Client: The target is a PemK/MazF family toxin from a type II toxin-antitoxin system of Pseudomonadota.

Target sequence: MKRGEVYRYNYLWGHEAERGEESGRKIRRVCLMMEVNGWLYLFPISSRVPRPAEPGTERIYEIIPETERRRVGLGADKTSHLVLDDYNRVRPDELYDFESTTPVGTFSSRFLEKVARRFLEAMRERRPIAGLSRR

Starting binder: DELVERLEELLNRYEELAPKVDSDPEAKKEYEEIAEEIFDRASEGLKKGVSSDRFLNIIFYFNILYQQ

Predicted structure:
Amino acid sequence: MKRGEVYRYNYLWGHEAERGEESGRKIRRVCLMMEVNGWLYLFPISSRVPRPAEPGTERIYEIIPETERRRVGLGADKTSHLVLDDYNRVRPDELYDFESTTPVGTFSSRFLEKVARRFLEAMRERRPIAGLSRR
Amino acid sequence: DELVERLEELLNRYEELAPKVDSDPEAKKEYEEIAEEIFDRASEGLKKGVSSDRFLNIIFYFNILYQQ
Repeated sequence: MKRGEVYRYNYLWGHEAERGEESGRKIRRVCLMMEVNGWLYLFPISSRVPRPAEPGTERIYEIIPETERRRVGLGADKTSHLVLDDYNRVRPDELYDFESTTPVGTFSSRFLEKVARRFLEAMRERRPIAGLSRR
Repeated sequence: DELVERLEELLNRYEELAPKVDSDPEAKKEYEEIAEEIFDRASEGLKKGVSSDRFLNIIFYFNILYQQ
């Protein structure tokens, strides 16, 4: 598994977990962003960005360009977002919520650099991030 | 390479200080100074086109730690 690979995964949003939900409502595409201290960090891809949990805040995301959507099997006629303020993390030996361990595609290095810039901008604004450990 | 090594040192120290910041004012001061140095050096690296796996891991993991 490598950075920028996209998988079909049962993603659980932070707001869903706060309501007591224990599994995601559907399989969705997620981007593997990094592996740190034995955790794989998975960020969700969505055509709609969920409303912020805190009034007066904005969600942090990057719009996925058409060329990148094609790389990961997303429709060319729909806007898609890589959401950066919500993640699930998993152990490499506990991939229970993956539909398949074969990636559906991989984002380019150029797009991942753009995502990294977005992260740094968001961090300066001290925007909240919701993280979940999954099994 | 030198930039990435320095950032890794800063991030390790940042993570080490995190549990102390609520009880140790000197740790909190250093913690905040390290965060600013990470921001500055990471921004510089991105402007210069640095995109190594180690460098990107630093940026993404720092964001996780900084927001906690």

Consultant: All structures and outcomes here are computed, not measured, and real binding may differ.

Client: What does L46K+S51K+L56A+Q67L do to the binder?

Consultant: It is strongly disfavored by the calculation, and no reliable binding arrangement emerges. Originally, L46 in helix 2 meets target R117 and L120, loop residue S51 hydrogen-bonds to target E113, and L56 and Q67 in helix 3 touch target R3 and R126 respectively. No single substitution can be blamed, and the start remains the incumbent.

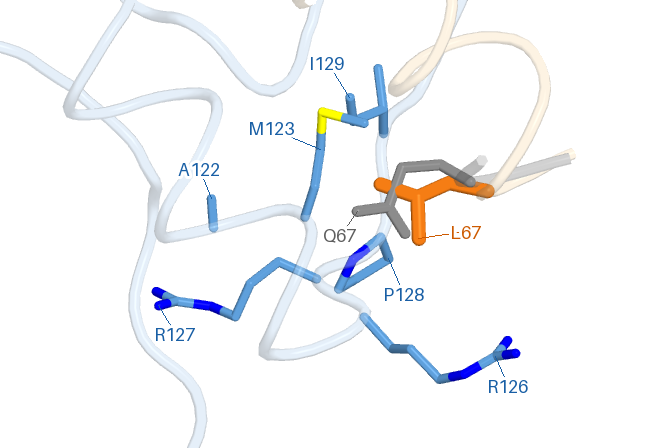
Binder Q67L near target R126, R127 and I129, with the old side chain gray, the new one orange and target residues blue. In every panel, a dashed line is a polar contact in that particular model; a bond that most other predictions lack is treated as absent in the text.

Client: And A42G+L46F, in helix 2?

Consultant: The modelled interface improves, making this the incumbent. Glycine largely gives up alanine's contact with target L120, while F46 lies against target A116, R117 and L120. Binder F62 and N63 also reach L120. The helices may fit more closely around it, though neither substitution is isolated.

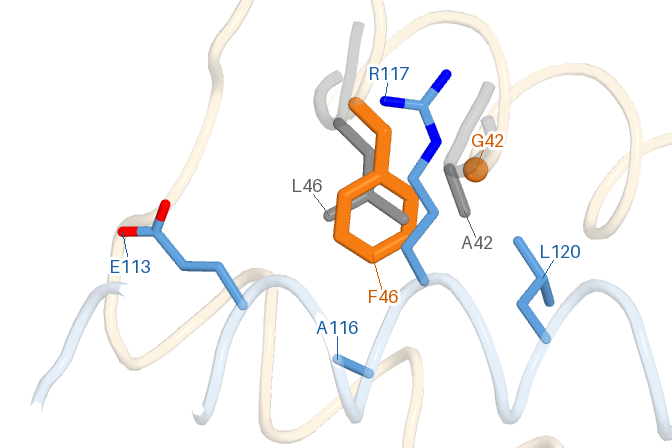
Binder L46F and A42G beside target A116, R117 and L120.

Client: What about N63S, in helix 3?

Consultant: This variant is a better predicted binder and is carried forward. Serine keeps asparagine's contacts with target F119 and M123 but leaves L120, and binder I64 gains F119. A smaller polar group is probably easier to accommodate on this hydrophobic patch.

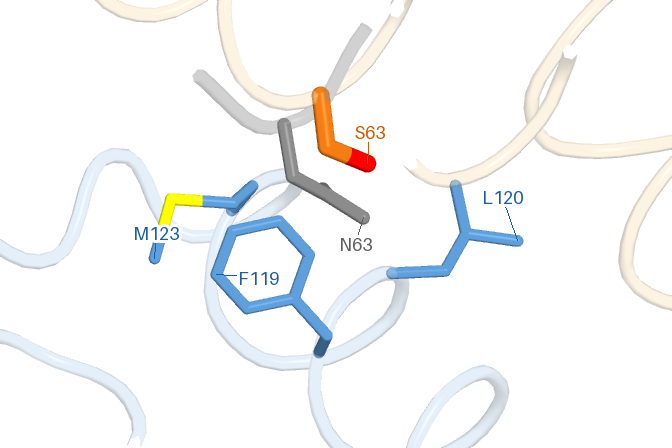
Binder N63S with target F119, L120 and M123.

Client: How does F39V fare?

Consultant: The modelled interaction gets much weaker. From helix 2, phenylalanine spans target L120, M123 and R124. Valine misses L120, and the salt bridge from binder E36 to R124 disappears. It seems too short to cover this surface.

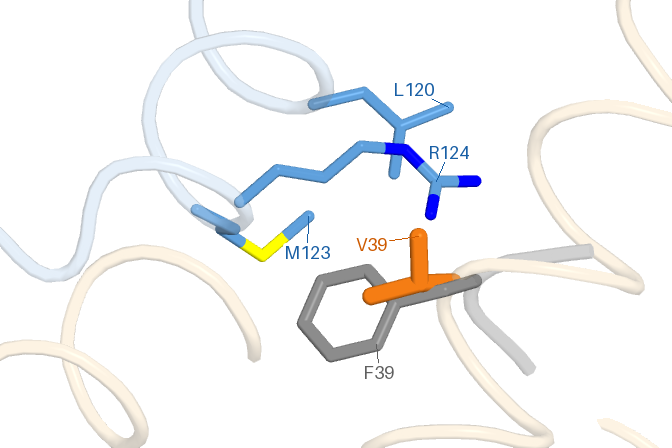
Binder F39V facing target L120, M123 and R124.

Client: What of S43L+G49Y?

Consultant: It is about level by the score, so the incumbent stays. In helix 2, L43 rests on target L120 and E121, where serine only grazed L120, but binder F46 loses L120, perhaps cancelling the gain. In the loop, Y49 finds no lasting partner.

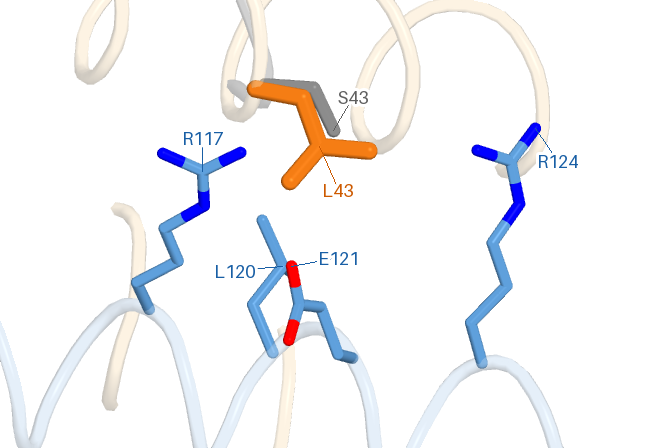
Binder S43L near target L120 and E121.

Client: And G42M+S51G?

Consultant: The calculation disfavors it heavily. M42 makes the contact with target L120 that glycine scarcely made, while G51 nearly lets go of target E113. Crowding near L120 or a looser loop could be responsible, but the contacts don't settle it.

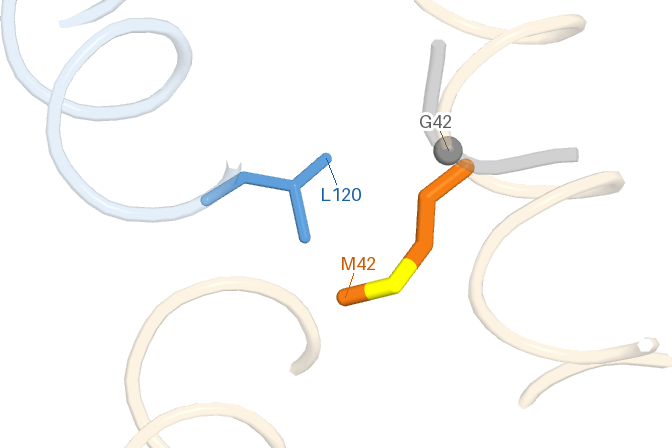
Binder G42M next to target L120.

Client: What happens with D53Y+L56N, in helix 3?

Consultant: It is a poorer predicted binder. Both new residues touch target R3, but the salt bridge and backbone hydrogen bond from D53 vanish, as does binder N57's hydrogen bond to R3. Losing the arginine's acidic partner is a plausible cause, although L56N may contribute.

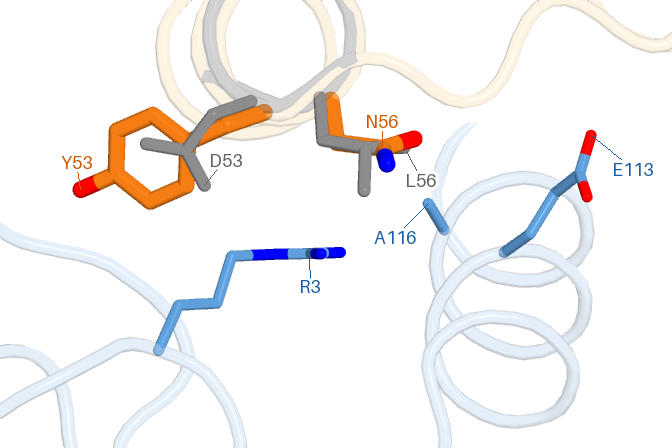
Binder L56N and D53Y around target R3.

Client: What about reversing a charge with E36K?

Consultant: The modelled interaction is essentially unchanged, and E36 stays. This helix 2 glutamate forms a salt bridge with target R124, which lysine hardly contacts. That bridge appears dispensable, perhaps because binder D40 also pairs with R124.

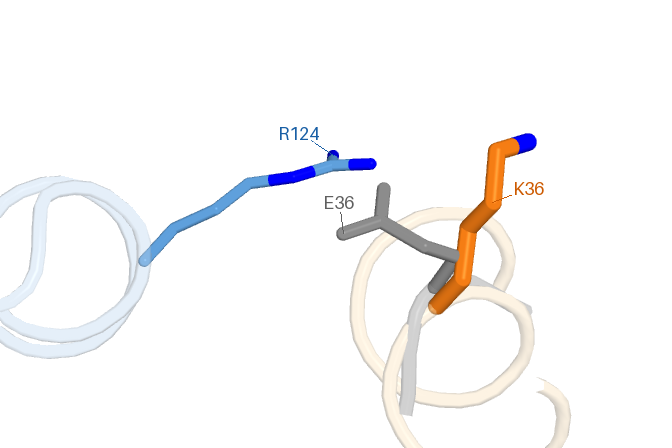
Binder E36K beside target R124.

Client: And F60L, in helix 3?

Consultant: It is superior by the score and becomes the incumbent. Leucine retains target M33, M34, A116 and F119 and gives up V115, while binder Y61 gains M34. This hydrophobic site may fit a compact side chain more comfortably than a ring.

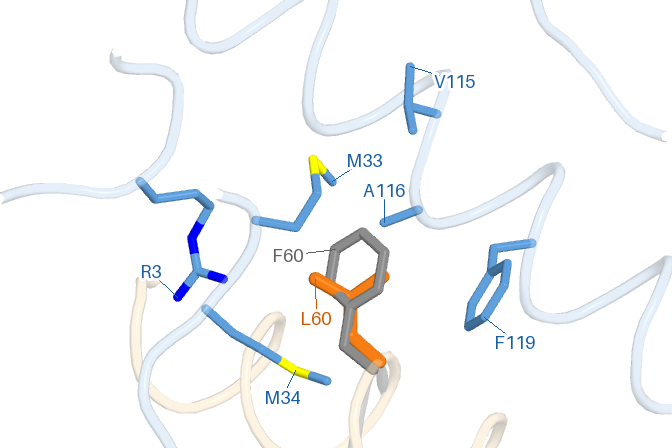
Binder F60L among target M33, M34, V115, A116 and F119.

Client: What does D1N+S51T do?

Consultant: The calculation is indifferent, so neither is kept. The binder's first residue has no persistent target contact in either form. T51 sits against target E113 more than serine does, without evident benefit.

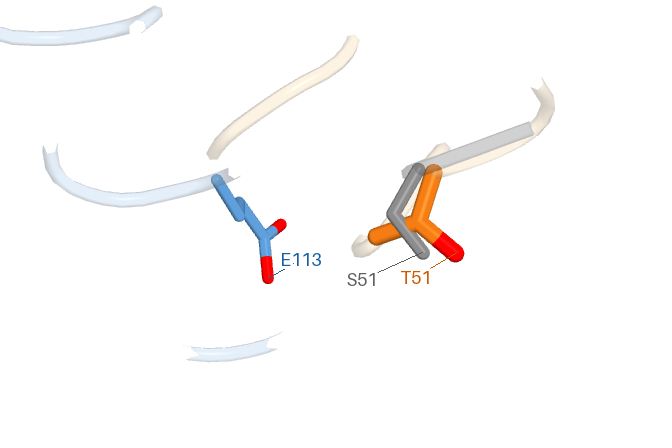
Binder S51T near target E113.

Client: How about F39I?

Consultant: The modelled interface deteriorates sharply. Isoleucine keeps only target R124, losing L120 and M123, and binder E36 and D40 both lose their salt bridges to R124. As with valine, a branched hydrophobe apparently cannot replace the ring's broad surface.

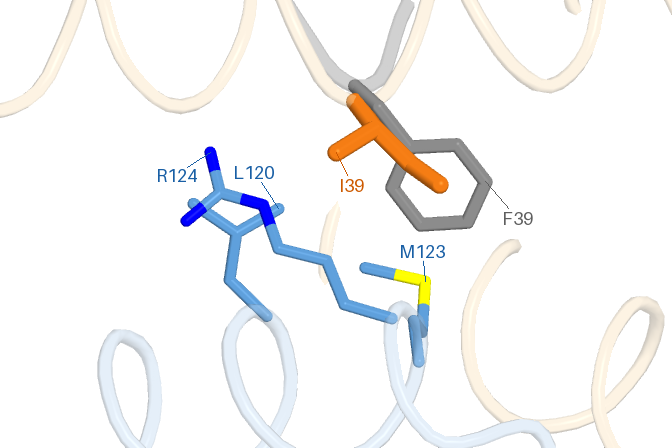
Binder F39I with target L120, M123 and R124.

Client: And Q67S, late in helix 3?

Consultant: It ties with the incumbent and is not adopted. Serine still touches target M123 and I129 but loses glutamine's hydrogen bonds to the backbone of R126 and R127. Binder Q68 gains one to target Y87, which may compensate.

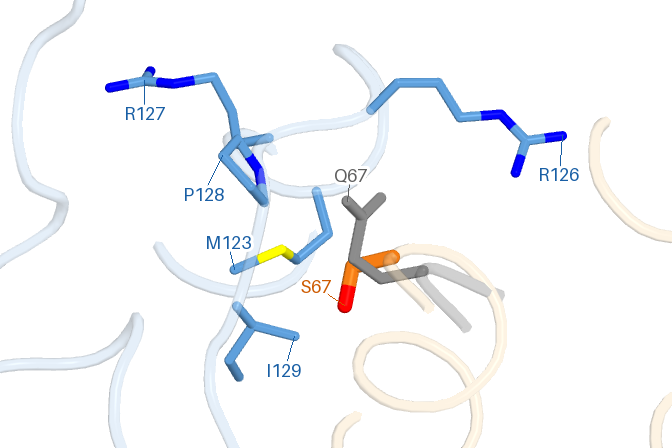
Binder Q67S near target M123, R126, R127 and I129.

Client: What about its neighbor, with Y66F?

Consultant: Predicted binding holds steady, and Y66 remains. Phenylalanine stays against target M123 and R126, without tyrosine's contact with R124 or hydrogen bonds to R126. The ring seems to matter more than the hydroxyl.

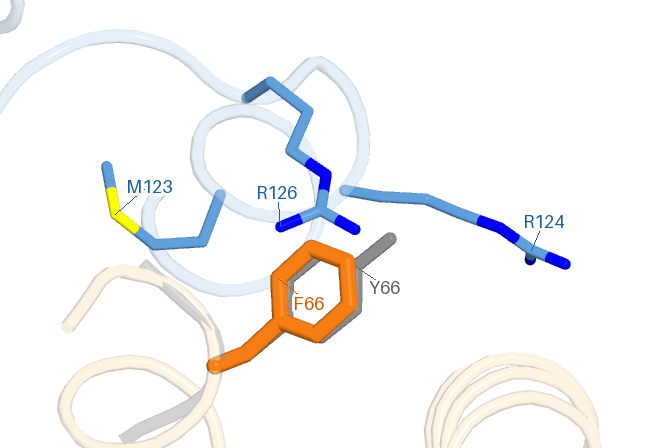
Binder Y66F beside target M123, R124 and R126.

Client: How does F39Y+L60Y compare?

Consultant: It is far inferior by the score. Y39 keeps phenylalanine's partners. Y60 adds target R3, V115 and a hydrogen bond to the L112 backbone, but binder S63 loses target M123 and I64 loses F119. A bulky residue 60 may displace helix 3, though F39Y could share the blame.

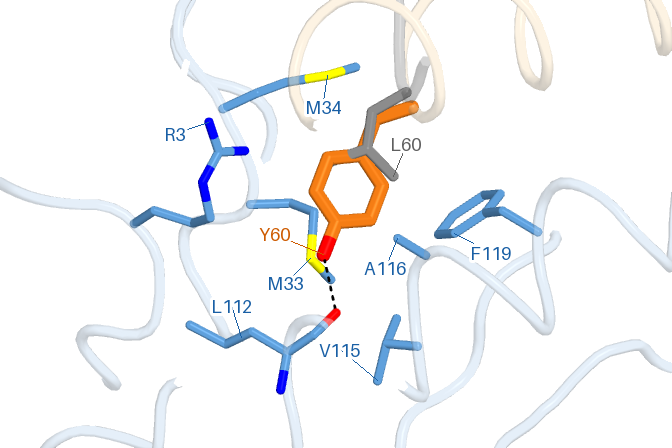
Binder L60Y among target R3, M33, M34, L112, A116 and F119.

Client: And E36R+I59V+Y61F+F62E?

Consultant: This is a much poorer predicted binder, with no dependable placement on the target. In the incumbent, E36 pairs with target R124, I59 rests on L120, F62 grazes it, and Y61 touches M34 and V36 while hydrogen-bonding to N37. A charge at 62 could be costly near that leucine, but the causes are inseparable.

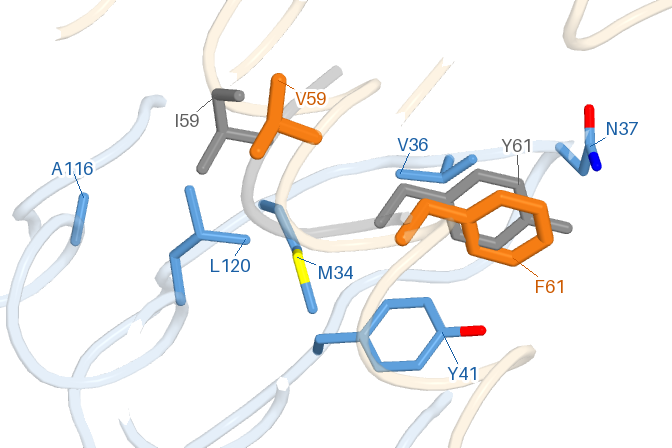
Binder Y61F and I59V with target M34, V36, N37 and L120.

Client: What does F62L do, in helix 3?

Consultant: The modelled interaction weakens greatly. Phenylalanine only brushes target L120 and leucine only brushes M123, so direct contacts explain little. Binder E36 and D40 lose their bridges to target R124, suggesting that the ring helps position the binder's helices.

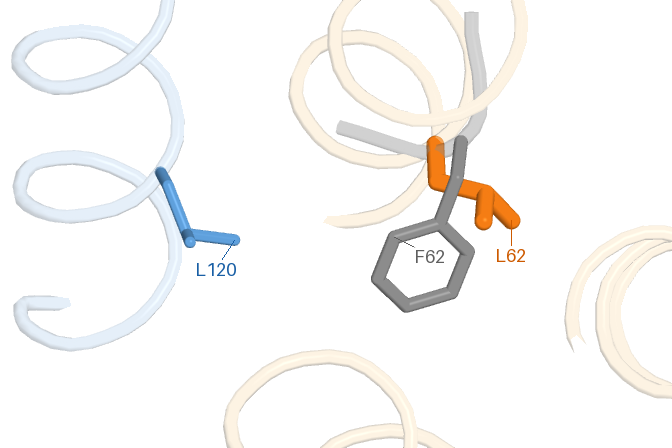
Binder F62L near target L120.

Client: And S51T by itself?

Consultant: The score barely moves, so S51 stays. Threonine contacts and hydrogen-bonds to target E113, which serine scarcely reaches. Such a bond may be worth little where water can compete.

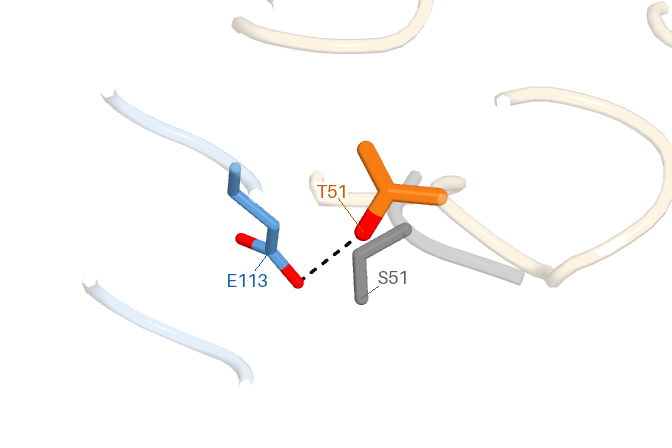
Binder S51T alongside target E113.

Client: What about Y66E?

Consultant: It is strongly disfavored by the calculation. Glutamate keeps target M123 and forms a salt bridge with R126, but no longer lies against R124 or R126, and binder I64 loses target Y41 and F119. Since phenylalanine is tolerated, the aromatic surface probably offers more than the charge pair.

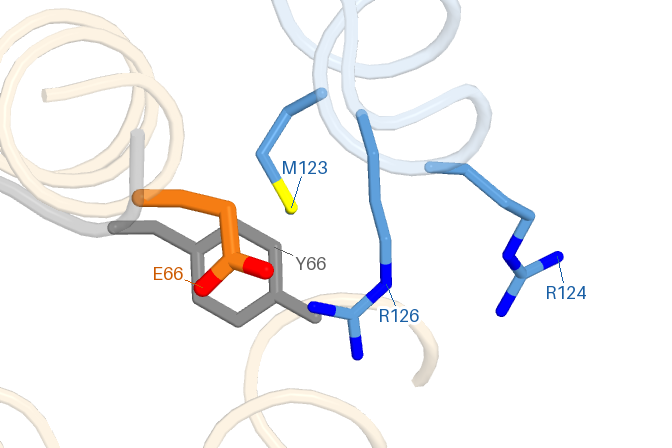
Binder Y66E facing target M123, R124 and R126.

Client: And D1N+S43L+N57T+Y61E?

Consultant: The modelled interface improves, and this becomes the incumbent. N1 stays clear of the target, L43 settles on target L120, and T57 preserves asparagine's hydrogen bond to R3. E61 keeps target V36 but gives up M34 and N37. Binder L56 shifts from target R3 to L112 and E113, and F62 gains L120. D1N and S43L appeared earlier in neutral variants, which hints at the helix 3 substitutions, but none is isolated.

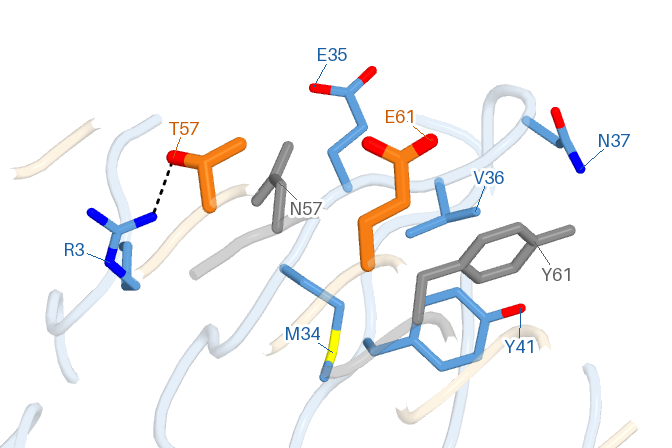
Binder Y61E and N57T near target R3, M34, V36 and N37.

Client: Which design is best overall?

Consultant: That one, carrying D1N+A42G+S43L+L46F+N57T+F60L+Y61E+N63S. It is a far better predicted binder than the start, with a confidently modelled interface.

Final binder: NELVERLEELLNRYEELAPKVDSDPEAKKEYEEIAEEIFDRGLEGFKKGVSSDRFLTIILEFSILYQQ

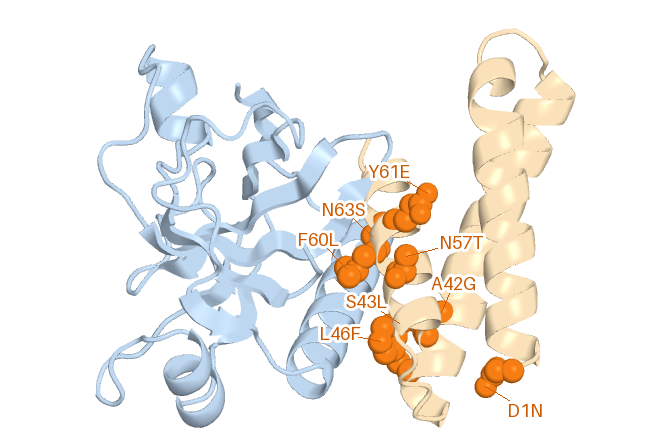
The final complex, with the target pale blue, the binder pale orange and side chains that differ from the start as orange spheres.

Client: So what does this target want from a binder?

Consultant: The predictions favor well-fitted hydrophobic cover of the target helix bearing A116, F119, L120 and M123. On the binder, they favor phenylalanine at 39 and 62, a ring at 66, leucine at 60 against target M33, M34 and A116, and a small serine at 63. F46 with G42 is favored as a pair. Binder I64, never varied, links target F119 to M34, V36, Y41 and Y87.

Around the edge, binder D53 and a hydrogen-bonding residue at 57 engage target R3, and D40 pairs with target R124. Binder positions 36, 51 and 67 tolerate some change.

The calculation disfavors valine or isoleucine at 39, leucine at 62 and glutamate at 66. Bulk at 42 or 60 and loss of D53 are also suspect, though that evidence is partly or wholly from combined substitutions. An added hydrogen bond or salt bridge does not by itself make a better predicted binder, least of all at the expense of an aromatic ring.